Mutational analysis of an antibody Fv designed against a YbbR-like domain-containing protein

Target, a YbbR-like domain-containing protein from a Deltaproteobacteria bacterium (possibly a single domain of it): MEVVVTFEEEQITRQFEQVEVRAKDFKGAYTVSPQSVAIRLSGPKSMVEKLRLTLENVYLNLKGMSAGEHSVALLFNLPPEVKVLEQKPQRFRVRITKPSE

Starting Fv, with each chain numbered sequentially: VH: EVQLVESGGGLVQPGGSLRLSCAASGFTFSNGSMHWVRQAPGKGLEWVASIYPRIGKTSYADSVKGRFTISADTSKNTAYLQMNSLRAEDTAVYYCARSPEYTGENDEEDDAFAYWGQGTLVTVSS VL: DIQMTQSPSSLSASVGDRVTITCRASQSILDVLAWYQQKPGKAPKLLIYSASKLQSGVPSRFSGSRSGTDFTLTISSLQPEDFATYYCQQYEDLFTFGQGTKVEIK

Predicted structure:
């Protein structure tokens, strides 16, 4: 008779105070306000403890947008075990001066 | 056809708990946001909580923060609202609502509530 | 917090009238505003999103516009089925509804 004991990985929470906000894969010219975002994440210690948030993880998508002012939502690319508990602000004011071709 | 069906409403005493469900169909569940909106008798609409199932992001109105928890089970296409420490002022019809389905993996900006369920009544009374 | 001040709280109108409802945001929200219609005992229905874009299936007599932080829902020729309560909603930073405008038959 076999007894199996399973332990779940410790969950931790991390606060990222000033994550830079930029567009991913956009060749045009733009400005963004604010230029940073505060994010609170939770997930397995092995995934979150040493996590660095880069343009591959947190970004804006401006593809197909015309010149002018837009309110743009933030996009995430994170492992499914990692949850976004809090984000401030929710949207970013983007002024596109030269659209991408 | 998009459908949202709420369930779990009922009568509960102050300080009690209740769990609401919103069963969703007619779209890819993770490709949109889910929301709870309540309406007290004879009053206007009040946003309660939101979840973005793809990334697990949640947000709450100040009036419910710490007492209510929104969650989702993608395998069941269902969003939930766990309501604890209920108060008389929580008495309302609770609607679930949903954004339009995202058409690209990176696109969506408009979180207007395009689809609504029929609502479920929660009464908090001695 | 972004507050939405909706006016009037109620109005009476006749079939065929042009009806205008306004919302004011306490700060700039660009075009990030929706309008909803709600009939008694029914769920709200989305009419307008992004301040001026008509939701699919909504009659063209409904329109929305923005001037700065002031938003307007217009019904160009009121029909019997348009007697309802109307709500604006900002969705720029979390979500806030206006208090509603009840449109009643005169």
């Amino acid at each position: 008779m076999e007894v199996v004991v399973t332990f779940e990985e410790e969950q931790i929470t991390r606060q990222f105070e000033q994550v830079e906000v930029r567009a991913k894969d956009f060749k045009g010219a733009y400005t963004v306000s604010p230029q940073s975002v505060a994010i609170r994440l939770s997930g397995p210690k092995s995934m979150v403890e040493k996590l660095r948030l880069t343009l591959e993880n947190v970004y804006l998508n401006l593809k197909g947008m015309s010149a002018g002012e837009h309110s743009v939502a933030l996009l995430f690319n994170l492992p499914p075990e990692v949850k976004v508990l809090e984000q401030k602000p929710q949207r970013f004011r983007v002024r596109i001066t030269k659209p991408s071709e | 056809e998009v459908q949202l069906v709420e369930s779990g409403g009922g009568l509960v005493q102050p300080g009690g708990s209740l769990r609401l469900s919103c069963a969703a169909s007619g779209f890819t569940f993770s490709n949109g946001s889910m929301h709870w909106v309540r309406q007290a008798p004879g009053k206007g609409l009040e946003w309660v909580a939101s979840i973005y199932p793809r990334i697990g992001k949640t947000s709450y109105a100040d009036s419910v923060k710490g007492r209510f928890t929104i969650s989702a089970d993608t395998s069941k296409n269902t969003a939930y609202l766990q309501m604890n420490s209920l108060r008389a002022e929580d008495t309302a019809v609770y609607y679930c609502a949903r954004s339009p389905e995202y058409t690209g993996e990176n696109d969506e900006e408009d979180d207007a509530f395009a689809y609504w369920g029929q609502g479920t009544l929660v009464t908090v009374s001695s | 917090d972004i507050q939405m001040t909706q006016s009037p709280s109620s109005l009476s109108a006749s079939v065929g009238d042009r009806v205008t409802i306004t919302c004011r945001a306490s700060q700039s929200i660009l075009d990030v505003l929706a309008w909803y219609q709600q009939k008694p005992g029914k769920a709200p229905k989305l009419l307008i999103y992004s301040a001026s874009k008509l939701q699919s299936g909504v009659p063209s007599r409904f329109s929305g516009s923005r001037s700065g932080t002031d938003f307007t829902l217009t019904i160009s020729s009121l029909q019997p089925e348009d007697f309802a309560t109307y709500y604006c909603q900002q969705y720029e930073d979390l979500f806030t509804f206006g208090q509603g405008t009840k449109v009643e038959i005169k």

All structures and mutational effects described here come from computation, and none has been measured experimentally.

(1) VH D107K is predicted to be neutral relative to the starting design. In CDR-H3, Asp107 only grazes target Asn61 and Leu75, whereas lysine packs against Leu75. VH Ile55 and Lys57 also gain contacts with target Val84. These additions bring no clear advantage, and the mutation is not kept.

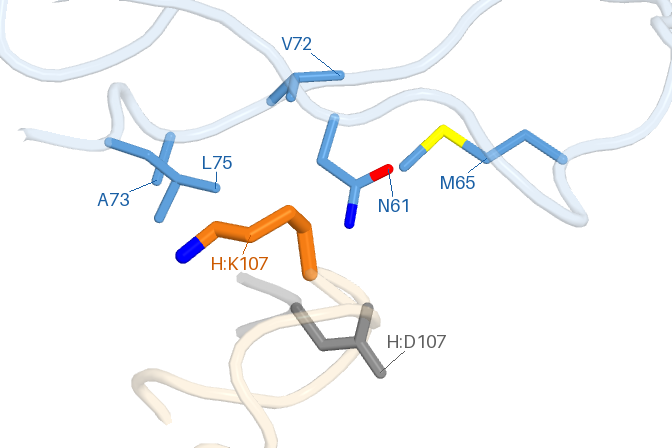
VH D107K near target Asn61, Ala73 and Leu75, with the old side chain in gray, the new one in orange and target residues in blue. In every panel, a dashed line is a polar contact in that particular model; the description keeps to bonds found in a majority of the models.

(2) VL L30W is predicted to be strongly deleterious. Leu30, in CDR-L1, rests against the target strand residues Glu69, His70, Ser71 and Arg93. With tryptophan, the complex cannot be modelled reliably. The large, rigid indole may fit poorly where leucine lies, and the variant is dropped.

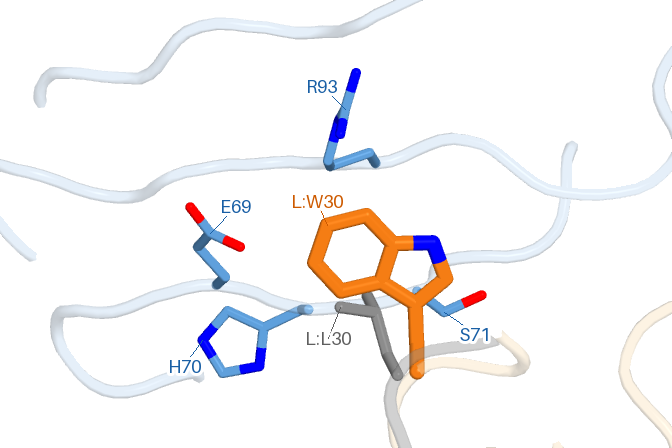
VL L30W with target Glu69, His70, Ser71 and Arg93.

(3) With VL L30Q, predicted affinity decreases sharply, and the binding mode is uncertain. Glutamine is much closer to leucine in size, but polar and unbranched. Together with the tryptophan result, this suggests that the site needs both leucine's shape and its nonpolar surface, even though the surrounding target residues are polar. Leu30 stays.

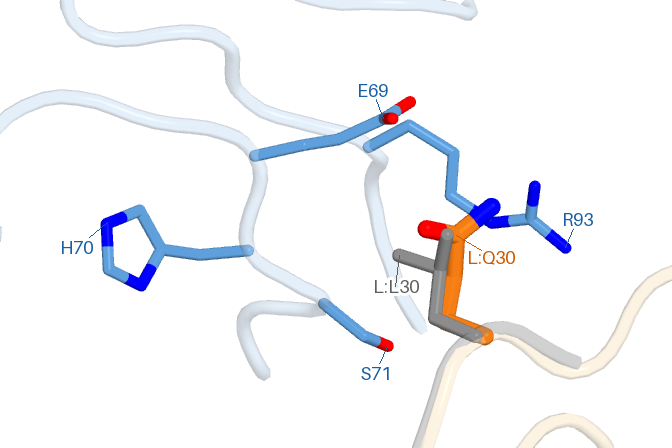
VL L30Q, superposed on the earlier design's pose, with target Glu69, His70, Ser71 and Arg93.

(4) VH I55Y leaves predicted affinity essentially unchanged. Ile55, in CDR-H2, packs against target Phe76. Tyrosine keeps this contact and also reaches target Val84, with which it forms a main-chain hydrogen bond. The position accommodates an aromatic ring, but the starting design remains the best design so far.

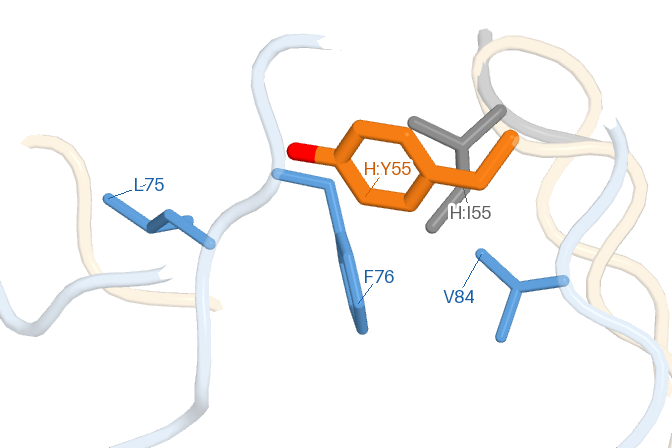
VH I55Y with target Leu75, Phe76 and Val84.

(5) Combining VH K57E with VL Y91R is predicted to destabilize the complex greatly, and no dependable structure emerges. In CDR-H2, Lys57 packs against target Val84 and hydrogen-bonds to Gln87 and Gln90, while VL Tyr91, in CDR-L3, only brushes target Arg91. Glutamate cannot donate lysine's hydrogen bonds, and the new arginine could be repelled by target Arg91. Either change may be responsible, and both are discarded.

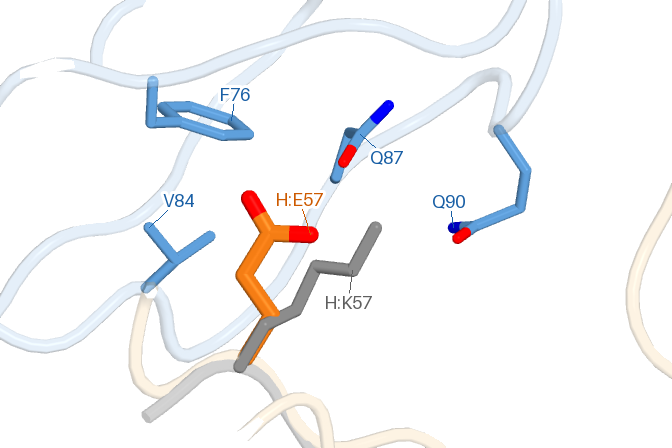
VH K57E, superposed on the earlier design's pose, with target Phe76, Val84, Gln87 and Gln90.

(6) VH E109H has no appreciable predicted effect. Glu109, in CDR-H3, makes marginal contact with target Ala73 and Arg91, whereas histidine packs against Leu75 and forms a backbone hydrogen bond to Arg91. Elsewhere, VH Ile55 gains contact with target Val84, but VL Leu94 loses its packing against target Gln90. These changes may offset one another, and Glu109 is retained.

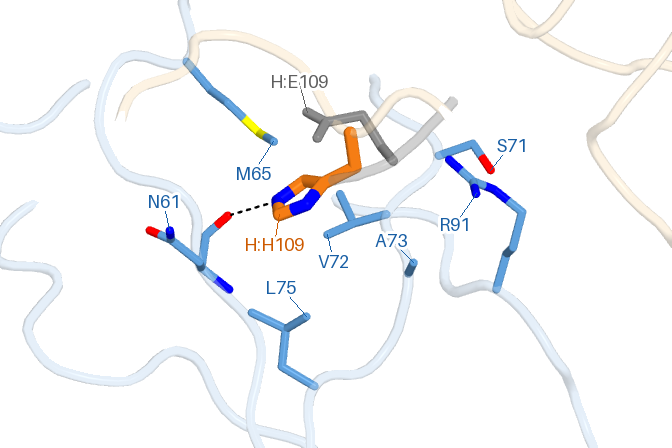
VH E109H with target Asn61, Ala73, Leu75 and Arg91.

(7) VH I55L together with VL D93G gives a predicted loss, without a trustworthy model of the complex. Leucine shifts the branch point of the side chain that meets target Phe76. Asp93 has little contact with target Gln90, but glycine could loosen CDR-L3 between Glu92 and Leu94, both of which engage the target. The two effects cannot be separated, and neither mutation is kept.

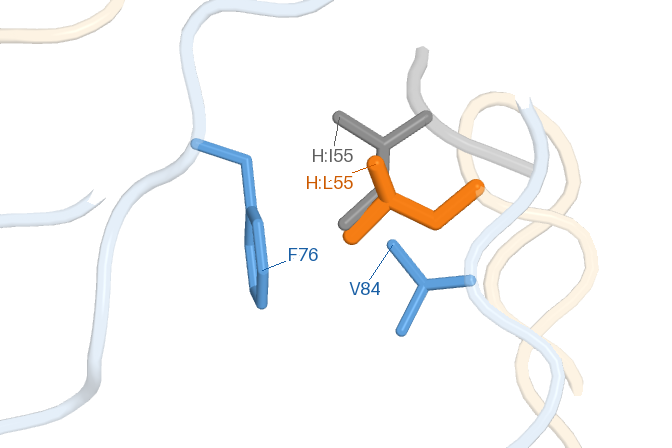
VH I55L with target Phe76 and Val84.

(8) For VH K57Q, the predicted loss is large, and the Fv cannot be placed on the target with confidence. Glutamine can donate hydrogen bonds, but it is shorter than lysine and uncharged. Lysine's reach or charge therefore seems to matter for lying against target Val84 while bonding to Gln87 and Gln90. The variant is rejected.

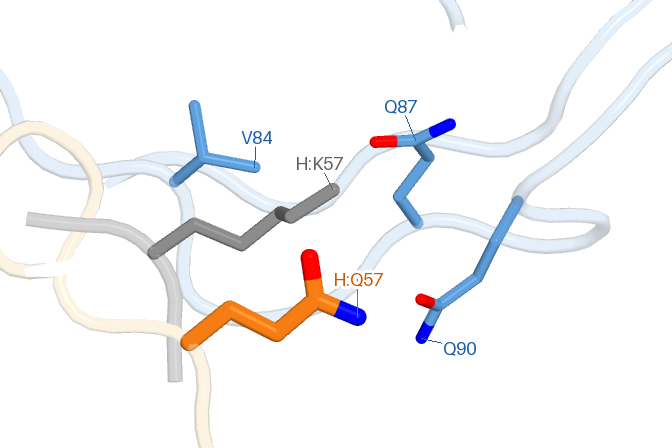
VH K57Q with target Val84, Gln87 and Gln90.

(9) VL S28K is predicted to be neutral. Ser28, in CDR-L1, hydrogen-bonds to target Arg93 through both side chain and backbone. Lysine preserves the backbone bond and trades the other for a salt bridge with target Glu69. The exchange appears to be an even one, and Ser28 stays.

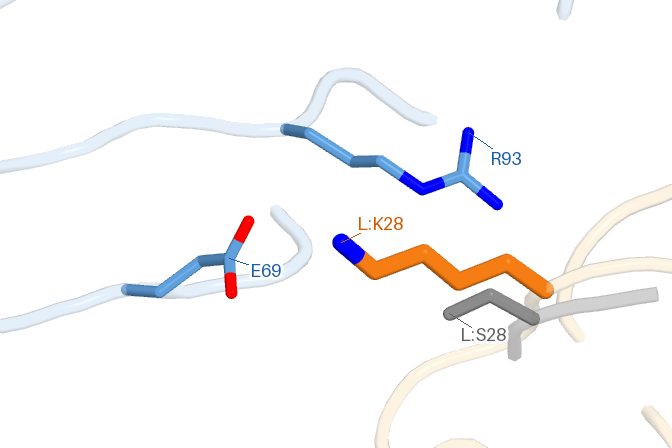
VL S28K with target Glu69 and Arg93.

(10) VH K57Y is predicted to be highly deleterious, and its mode of binding is unresolved. Tyrosine offers a packing surface and a hydroxyl, but presumably cannot reproduce the fit of a flexible, charged chain against target Val84, Gln87 and Gln90. Like glutamate and glutamine, it lacks a positive charge. The starting design is still the best design so far.

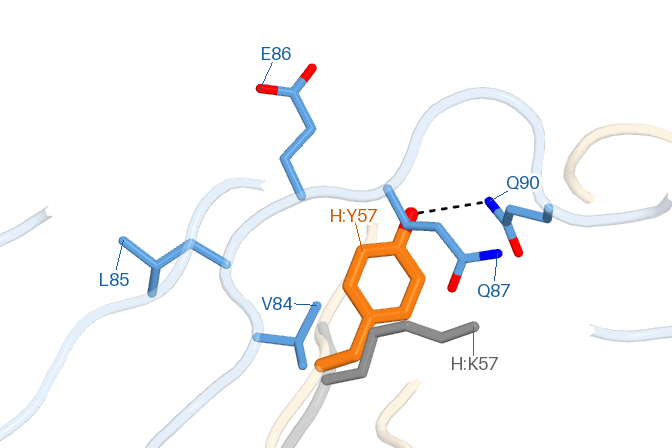
VH K57Y with target Val84, Glu86, Gln87 and Gln90.

(11) VH G56N combined with VL Y91T is predicted to stabilize the complex. Gly56, in CDR-H2, scarcely contacts target Lys83 and Val84. Asparagine hydrogen-bonds to the backbone of Pro80 and Val82, packs against Lys83 and forms a main-chain hydrogen bond with Val84. VL Thr91, like the tyrosine it replaces, only skims target Arg91, and VH Glu105 gains a backbone hydrogen bond to target Asn61. The amide's fit to the target backbone is a plausible explanation, although neither mutation is tested alone. Both are carried forward.

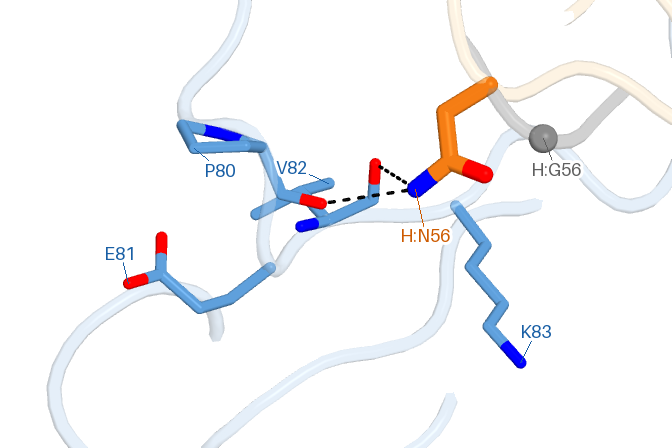
VH G56N with target Pro80, Glu81, Val82 and Lys83.

(12) Adding VL S28I and L30Y produces a large predicted loss, and no reliable complex is obtained. Isoleucine lacks the hydroxyl with which Ser28 bonds to target Arg93, and tyrosine puts a ring where Leu30 meets target Glu69, His70, Ser71 and Arg93. The result agrees with the earlier sensitivity of position 30, but S28I may also contribute. Variant 11 remains the best design so far.

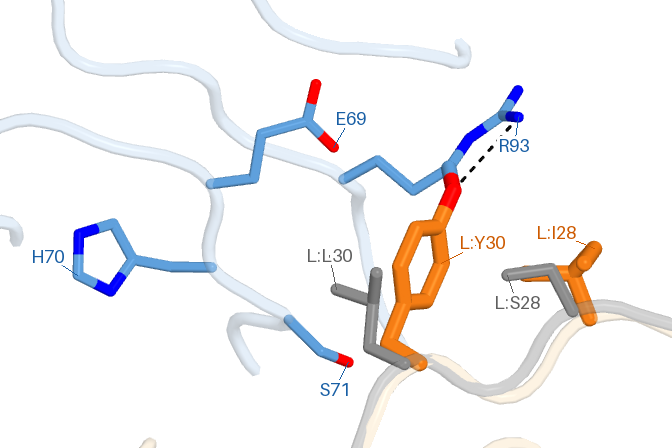
VL L30Y and S28I with target Glu69, His70, Ser71 and Arg93.

(13) With VH T58V, predicted affinity increases. Thr58, in CDR-H2, forms a main-chain hydrogen bond with target Val84. Valine keeps that bond and adds packing against target Leu85, although VH Glu105 loses its bond to target Asn61. Replacing the hydroxyl with a methyl group preserves the β-branched shape and probably suits the nonpolar leucine better. This variant becomes the best design so far.

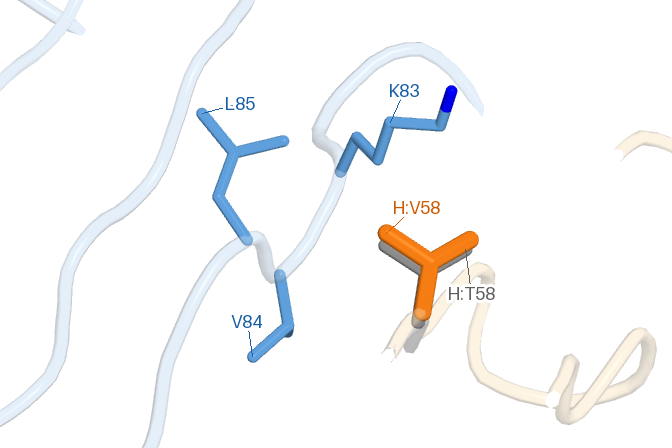
VH T58V with target Lys83, Val84 and Leu85.

(14) VH I55Y, now made in variant 13, is predicted to be beneficial. Isoleucine packs against target Phe76, whereas tyrosine covers both Leu75 and Phe76. VH Glu105 regains its bond to target Asn61, and VH Lys57 loses its bond to target Gln90. The same mutation is neutral in variant 4, so its value depends on the background. Possibly Asn56 and Val58 hold CDR-H2 so that the ring lies across the hydrophobic pair. Tyr55 is carried forward.

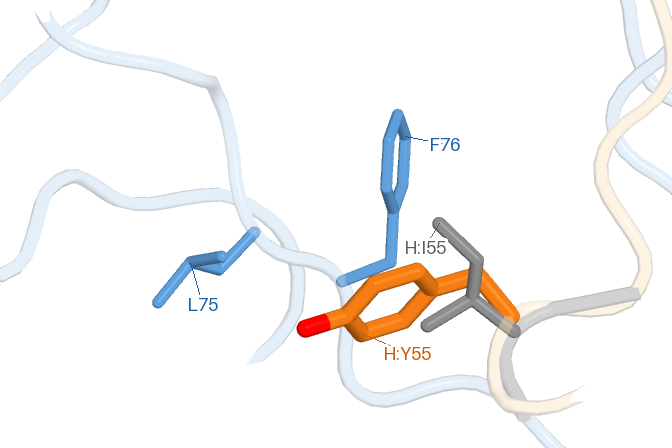
VH I55Y with target Leu75 and Phe76.

(15) VH Y55S with VH E108D is predicted to destabilize the complex. Serine still touches target Phe76 but loses tyrosine's contact with Leu75. In CDR-H3, Glu108 packs against target Ala73 and forms a backbone hydrogen bond to Arg91, whereas the shorter aspartate lacks that bond and hardly reaches Ala73. Both smaller side chains give up contacts, so the loss cannot be assigned to just one. Neither is kept.

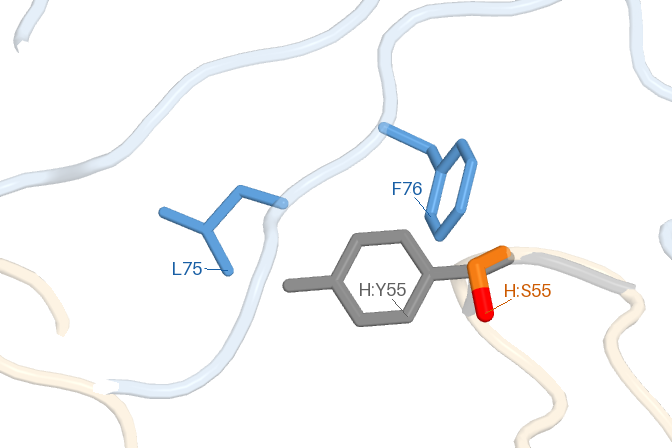
VH Y55S with target Leu75 and Phe76.

The best design overall is variant 14, which carries VH I55Y, G56N and T58V and VL Y91T. Its complex is modelled with confidence and shows a large predicted gain over the starting design.

Final Fv: VH: EVQLVESGGGLVQPGGSLRLSCAASGFTFSNGSMHWVRQAPGKGLEWVASIYPRYNKVSYADSVKGRFTISADTSKNTAYLQMNSLRAEDTAVYYCARSPEYTGENDEEDDAFAYWGQGTLVTVSS VL: DIQMTQSPSSLSASVGDRVTITCRASQSILDVLAWYQQKPGKAPKLLIYSASKLQSGVPSRFSGSRSGTDFTLTISSLQPEDFATYYCQQTEDLFTFGQGTKVEIK

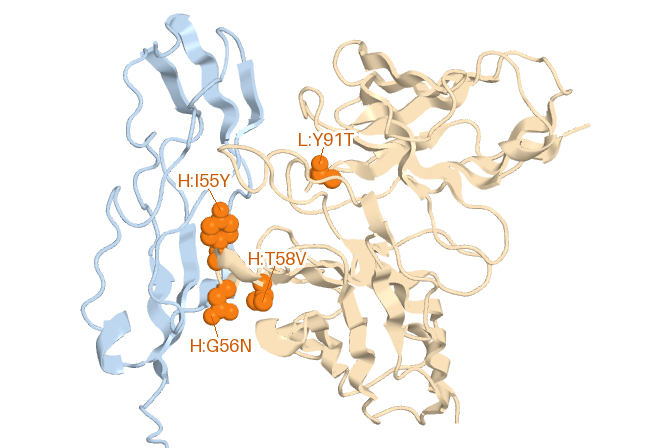
The final complex, with the target in pale blue, the Fv in pale orange and side chains that differ from the start as orange spheres.

Against this target, the predictions favor a CDR-H2 that hydrogen-bonds to the main chain at target Val84 and packs against the nearby hydrophobic residues. The preferred set is an aromatic ring at VH 55 for target Leu75 and Phe76, a small amide at VH 56 for the backbone of Pro80 and Val82, lysine at VH 57 for Val84 and Gln87, and a nonpolar β-branched residue at VH 58 for Leu85.

A second patch centers on VL Leu30, whose medium-sized aliphatic side chain lies against target Glu69, His70, Ser71 and Arg93. Beside it, VL Ser28 bonds to Arg93, and lysine does about as well in its place. Acidic side chains complement target Arg91, which forms salt bridges with VL Glu92 and VH Asp111 in the final model. Supporting contacts join VH Glu108 to target Ala73 and Arg91, VH Glu105 and Asn106 to target Asn61, VL Leu94 to target Gln90, and the VH framework residue Lys65 to target Glu86.

The predictions argue most strongly against replacing VH Lys57 or putting an aromatic or polar residue at VL 30. They also disfavor shortening VH 55 and 108 together. Extra contacts at VH 107 or 109 offer no evident benefit, whereas a mutation that is neutral at first, such as VH I55Y, can become favorable once other positions have changed.